The starting design is a 72-residue minibinder that lays two helices and a loop against its target, the SH3 domain-binding glutamic acid-rich-like protein from Acanthomorphata.

Target sequence: MVIKVYIASSSGSVAVKKHQQEVVGFLEANRISFQEVDITMLEEQRLWMYRNIPQDRQPEKGNPLPPQIFNEDHYCGDYEDFFQSKENNTVFAFLGLSSQTSVKDSES

Starting binder sequence: QNKREERREARRLARFMFDFYKEKKEKEIDYEEFKEILRNNRGYFEVFDDEEFEEFIRETYEEFMKEVRRRR

Along the binder's first helix, Glu6 and Glu9 face the target's Ser10 to Lys17 stretch, while Phe16 and Phe20 cover a patch running from its Thr40 to Leu47. The second helix brings Asn40 and Asn41 to the target's Asn63, and Tyr44 to its Leu65 and Pro66. The backbones of binder residues 44, 46 and 47 all hydrogen-bond to the target's Gly12.

Every structure and binding effect described here is computed rather than measured. Each mutant is made from the best binder design so far and compared with it.

Problem: What happens when glutamate 9, in the first helix, is changed to alanine?

Solution: The mutation is predicted to weaken binding, so Glu9 stays. Glutamate lies against the target's Ser10 and Ser11, hydrogen-bonds to the Ser11 backbone and forms a salt bridge with Lys17. Alanine's methyl group can supply neither polar link, which may be why the mutant cannot be placed reliably.

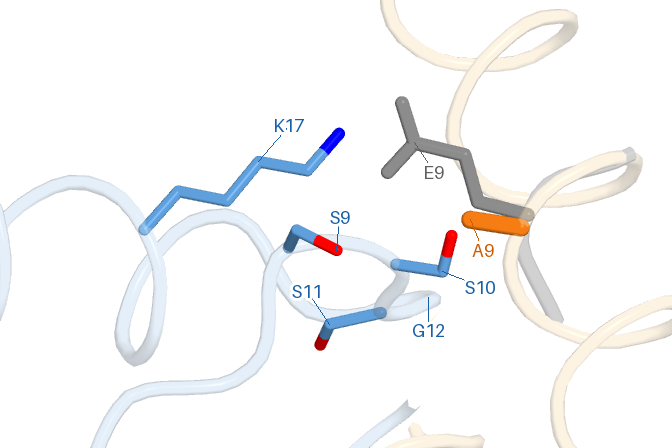
Glutamate 9 to alanine, laid onto the earlier pose near target Ser10, Ser11 and Lys17, with the old side chain gray, the new one orange and target residues blue. Each close-up shows one of several predicted models, with close polar atoms joined by dashes; the text goes by what most predictions agree on, which may be fewer bonds.

Problem: How does the design respond to glutamate 6 to tyrosine together with asparagine 41 to aspartate?

Solution: The pair is predicted to strengthen binding, and both are carried forward. Glu6 touches only the target's Val14, whereas the tyrosine ring also covers Gly12, Ser13 and Lys17. Asp41 keeps asparagine's hydrogen bonds to the target's Tyr50 and Asn63, and its negative charge adds a salt bridge with Arg46. Either change could account for the gain.

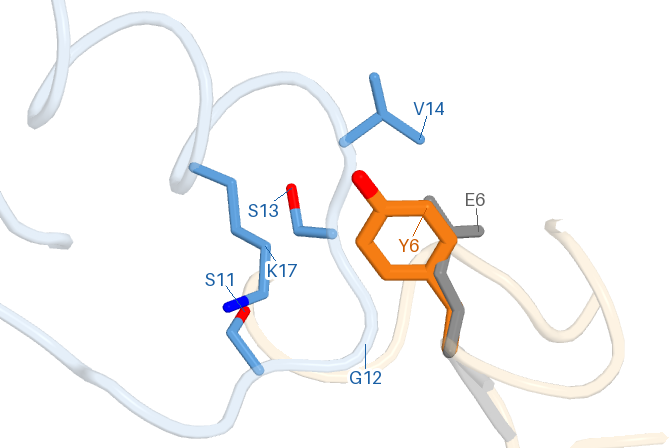
Glutamate 6 to tyrosine, beside target Gly12, Ser13, Val14 and Lys17.

Problem: What does tyrosine 6 to leucine do?

Solution: Leucine is predicted to boost binding and joins the best design so far. It lets go of the target's Ser13 but still rests against Gly12, Val14 and Lys17. A compact, greasy side chain may fit this surface more snugly than a broad ring, even while reaching less of it.

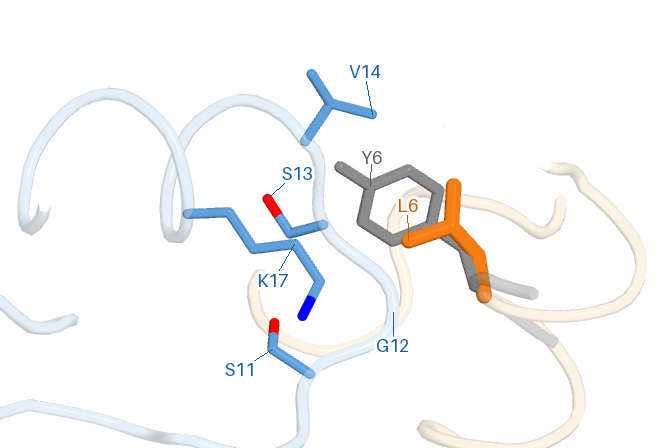
Tyrosine 6 to leucine, with target Gly12, Ser13, Val14 and Lys17.

Problem: What is the effect of glutamate 46 to aspartate, in the loop after the second helix?

Solution: This is predicted to be tolerated, with no real gain, so it is not kept. The shorter acid loses a hydrogen bond to the target's Ser13 but still touches it and keeps the backbone bond to Gly12. The backbone of the binder's Gly43 picks up a bond to Ser13, perhaps compensating.

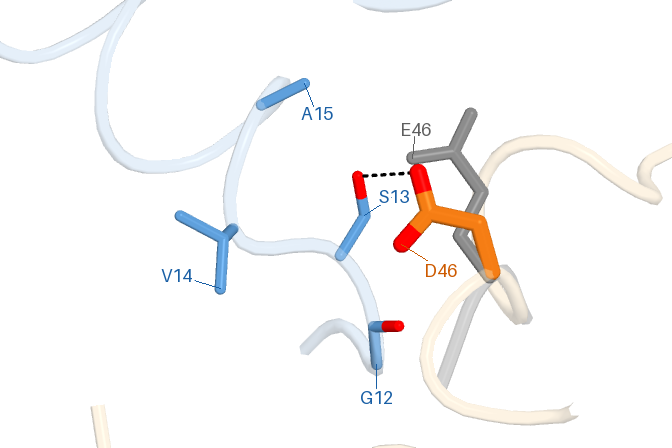
Glutamate 46 to aspartate, next to target Gly12 and Ser13.

Problem: How do leucine 6 to phenylalanine and glutamate 9 to glutamine fare together?

Solution: They are predicted to impair binding and are dropped. Phe6 regains the target's Ser13, and Gln9 keeps its contacts with Ser10 and Ser11, but a neutral amide cannot form the salt bridge with Lys17. Elsewhere, the binder's Leu13 and Tyr21 gain contacts with the target's Thr40 and Glu43, respectively. The missing charge, the returning ring or both may outweigh those additions.

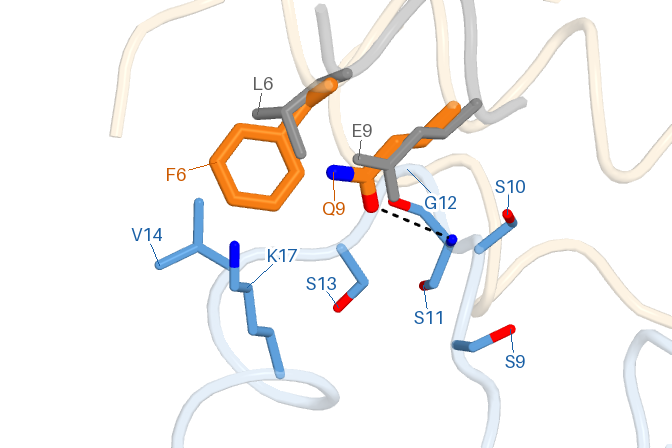
Leucine 6 to phenylalanine and glutamate 9 to glutamine, along target Ser10 to Val14 and Lys17.

Problem: What follows from tyrosine 44 to methionine, in the second helix?

Solution: Methionine is predicted to stabilize the complex and is kept. In the best design so far, tyrosine meets the target's Ala8, Ile39, Leu65 and Pro66 and hydrogen-bonds to Tyr50. Methionine trades Ala8, Ile39 and Tyr50 for Ser11 and Val16, retaining the backbone bond to Gly12. A slim, flexible chain may settle here more easily, although the binder's Glu9 loses its packing against the target's Ser10 and Ser11.

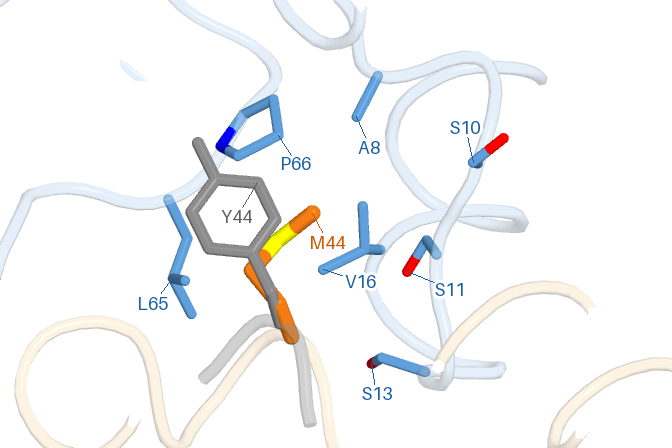
Tyrosine 44 to methionine, among target Ala8, Ser11, Val16, Leu65 and Pro66.

Problem: What about phenylalanine 20 to methionine combined with aspartate 41 to asparagine?

Solution: This mutant is predicted to diminish binding, and neither change stays. Met20 touches the target's Glu43 as phenylalanine does. Asn41 keeps the hydrogen bond to Asn63 but gives up the salt bridge with Arg46. That loss is a plausible cause, despite a new salt bridge from the binder's Lys24 to the target's Glu43, but Met20 may contribute too.

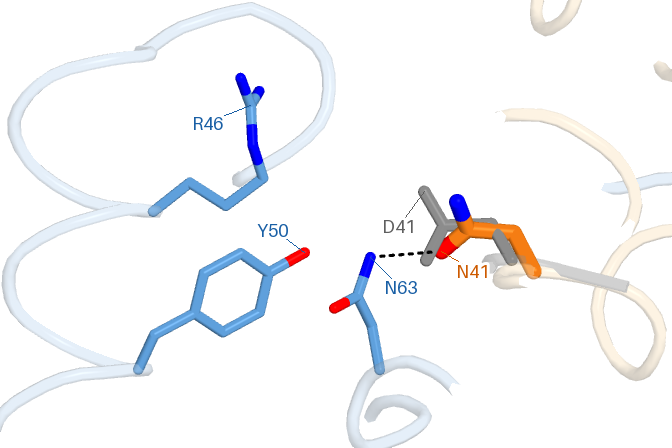
Aspartate 41 to asparagine, facing target Arg46, Tyr50 and Asn63.

Problem: What happens with phenylalanine 45 to arginine, in the binder's loop?

Solution: The change is predicted to be highly damaging and is discarded. Phe45 only grazes the target's Gly12, so direct contacts do not explain why the mutant has no dependable modelled position. The ring may instead support the binder's own loop, whose neighboring residues hold Gly12.

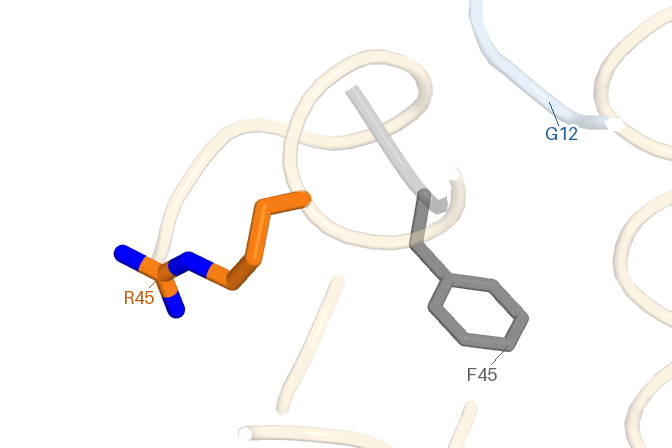
Phenylalanine 45 to arginine, laid onto the earlier pose near target Gly12.

Problem: How does methionine 44 to glutamine compare?

Solution: Glutamine is predicted to be tolerated, leaving binding about level, so Met44 remains. It gives up the target's Val16 and Leu65, keeps Pro66 and the Gly12 backbone bond, and hydrogen-bonds to Ser11. A polar link apparently can stand in for some greasy contact, so slimness may matter more here than hydrophobicity.

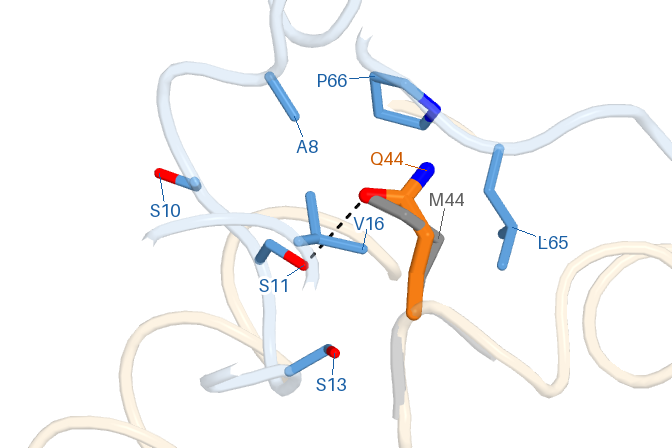
Methionine 44 to glutamine, with target Ser11, Val16, Leu65 and Pro66.

Problem: What does glutamate 9 to tryptophan do?

Solution: It is predicted to destabilize the complex severely, and Glu9 stays. Glutamate's links to the target's Ser11 backbone and Lys17 give way to a mutant that cannot be docked with any certainty. Tryptophan lacks the charge, as alanine does, and its bulk may also crowd the target's serine-rich loop.

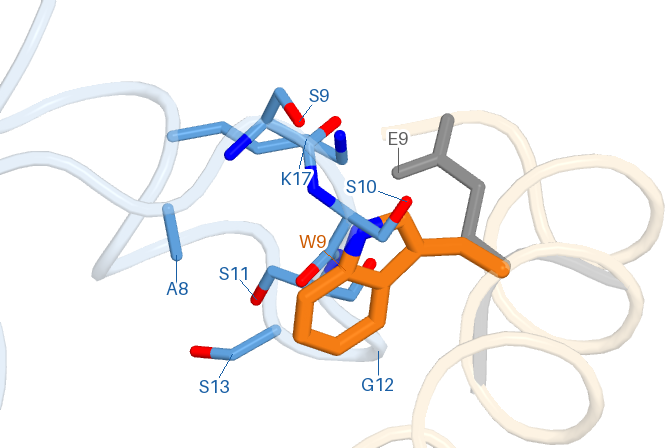
Glutamate 9 to tryptophan, laid onto the earlier pose by target Ser10, Ser11 and Lys17.

Problem: What is the effect of phenylalanine 16 to glutamine, in the first helix?

Solution: Binding is predicted to be essentially unchanged, and Phe16 is retained. The ring lies against the target's Thr40 and Met41. Glutamine loses Met41 but stays on Thr40 and hydrogen-bonds to its backbone, which looks like an even trade.

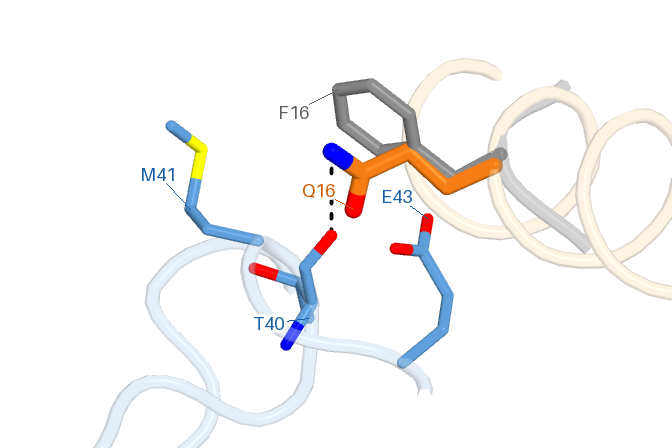
Phenylalanine 16 to glutamine, beside target Thr40, Met41 and Glu43.

Problem: How does the design take arginine 12 to aspartate with aspartate 41 to serine?

Solution: Together they are predicted to weaken binding and are set aside. Binder position 12 only brushes the target's Ser10 with either residue. Short, neutral Ser41 loses the Arg46 salt bridge and the Asn63 hydrogen bond, and scarcely reaches Tyr50 or Asn63. This again suggests that Asp41 matters, though reversing the charge at position 12 could also cost something.

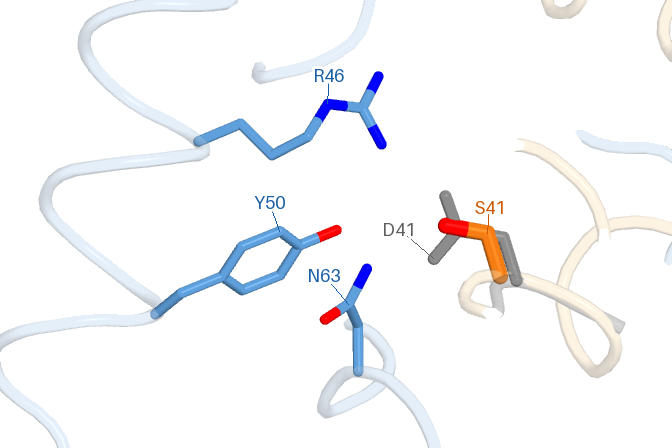
Aspartate 41 to serine, opposite target Arg46, Tyr50 and Asn63.

Problem: What comes of alanine 10 to asparagine plus leucine 13 to phenylalanine?

Solution: The pair is predicted to impair binding sharply and is not kept. Both original residues make only glancing contact. Asn10 now hydrogen-bonds to the target's Gly12 backbone, and Phe13 rests on Thr40. The binder's Glu9, Phe16 and Met17 gain contacts with the target's Ser10, Glu43 and Arg46, while its Met44 loses Val16. These contacts do not explain so large a drop, but the bigger side chains may disturb how the helices sit.

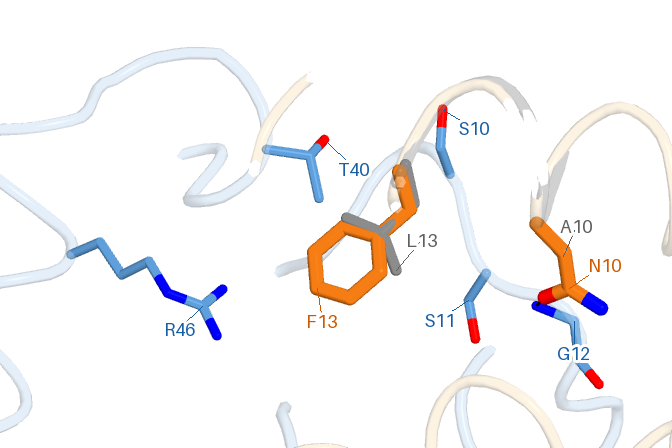
Alanine 10 to asparagine and leucine 13 to phenylalanine, near target Ser10, Gly12 and Thr40.

Problem: What happens when glutamate 23 to arginine accompanies glutamate 46 to aspartate?

Solution: The combination is predicted to be advantageous, and both are adopted. Position 23, in the first helix, has no lasting contact with the target before or after. Asp46 again keeps its Gly12 backbone bond and touches the target's Ser13 without hydrogen-bonding to it. Aspartate alone made little difference in an earlier design, which hints at a role for Arg23, but the contacts leave the gain unexplained.

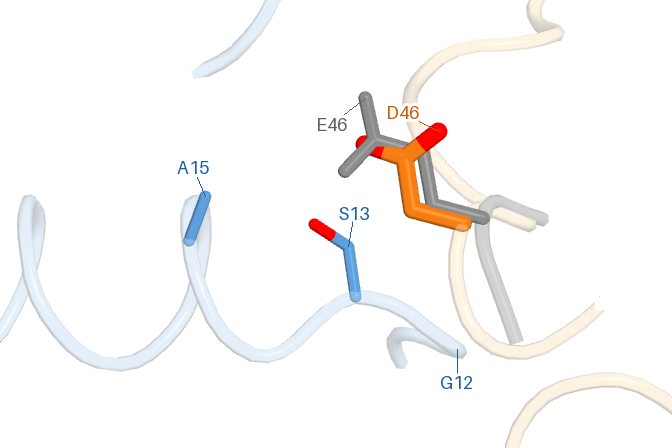
Glutamate 46 to aspartate, with target Gly12, Ser13 and Ala15.

Problem: How do glutamate 9 to aspartate and asparagine 40 to aspartate perform?

Solution: This mutant is predicted to diminish binding, so it is dropped. Asp9 keeps the salt bridge to the target's Lys17 and touches Ser10 and Ser11, but loses the Ser11 backbone bond. Asp40 preserves its backbone link to the target's Asn63. Length may matter alongside charge at position 9, although Asp40 could share the blame.

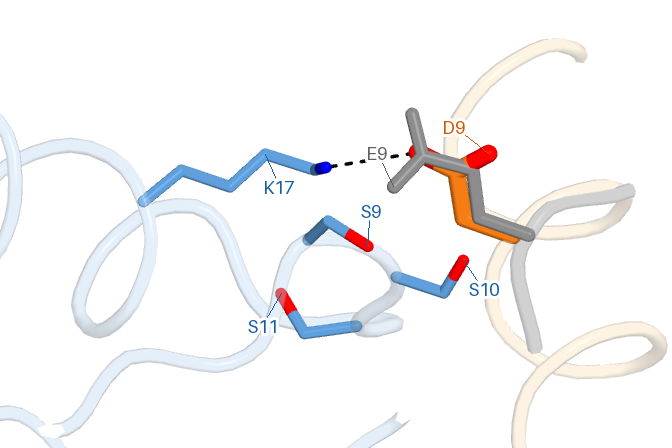
Glutamate 9 to aspartate, near target Ser10, Ser11 and Lys17.

Problem: What results from glutamate 9 to glutamine with tyrosine 21 to asparagine?

Solution: The pair is predicted to be very damaging, and neither is kept. Glutamine removes the charge that pairs with the target's Lys17, and the mutant finds no trustworthy placement. Tyr21 only skims the target's Glu43, but it may brace the binder's fold, since an earlier Gln9 mutant that retained it still docked.

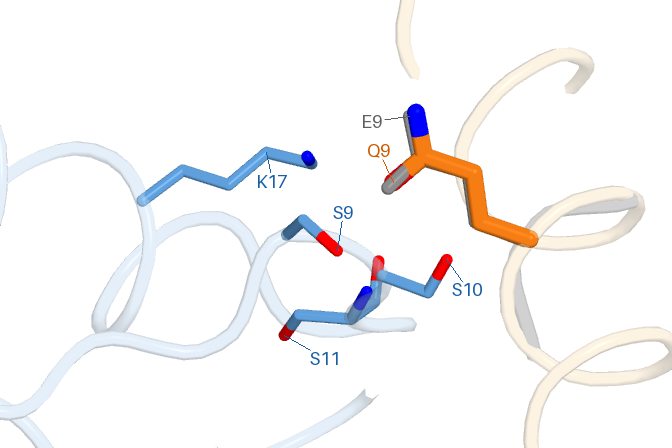
Glutamate 9 to glutamine, laid onto the earlier pose beside target Ser10, Ser11 and Lys17.

The best design overall carries Leu6, Arg23, Asp41, Met44 and Asp46. It is predicted to bind far better than the starting design, with a confidently modelled interface.

Final binder sequence: QNKRELRREARRLARFMFDFYKRKKEKEIDYEEFKEILRNDRGMFDVFDDEEFEEFIRETYEEFMKEVRRRR

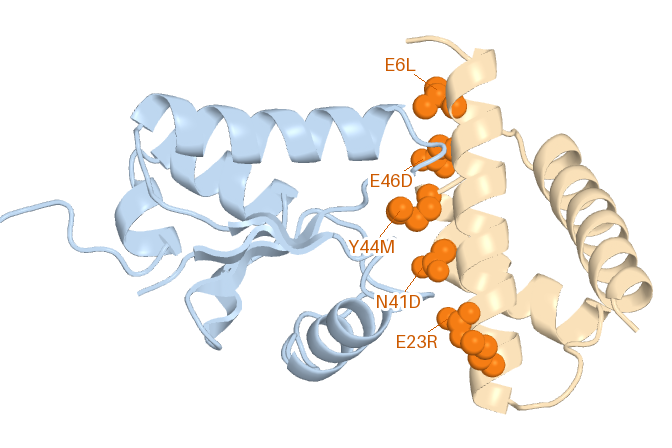
The final complex, with the target pale blue, the binder pale orange and side chains that differ from the start as orange spheres.

Against this target, the predictions favor two acidic anchors on the binder. Glu9 reaches both the target's Lys17 and its Ser11 backbone, and Asp41 joins its Arg46 and Asn63. Every mutant replacing either fares worse, though position 41 is never changed alone.

The predictions also favor compact, hydrophobic leucine at position 6, over the target's Val14, and a slim methionine or glutamine at position 44, by its Pro66. The binder's backbone holds the target's Gly12 through residues 44, 46 and 47, and its Asn63 through residue 40. Phe16 and Phe20 cover the target's Thr40 to Leu47 patch, where glutamine serves about equally at position 16.

The changes to avoid are losing either anchor's charge, adding bulk at position 9, enlarging positions 10 and 13 together, and putting arginine in place of Phe45, a residue that seems to matter far more than its slight contact suggests.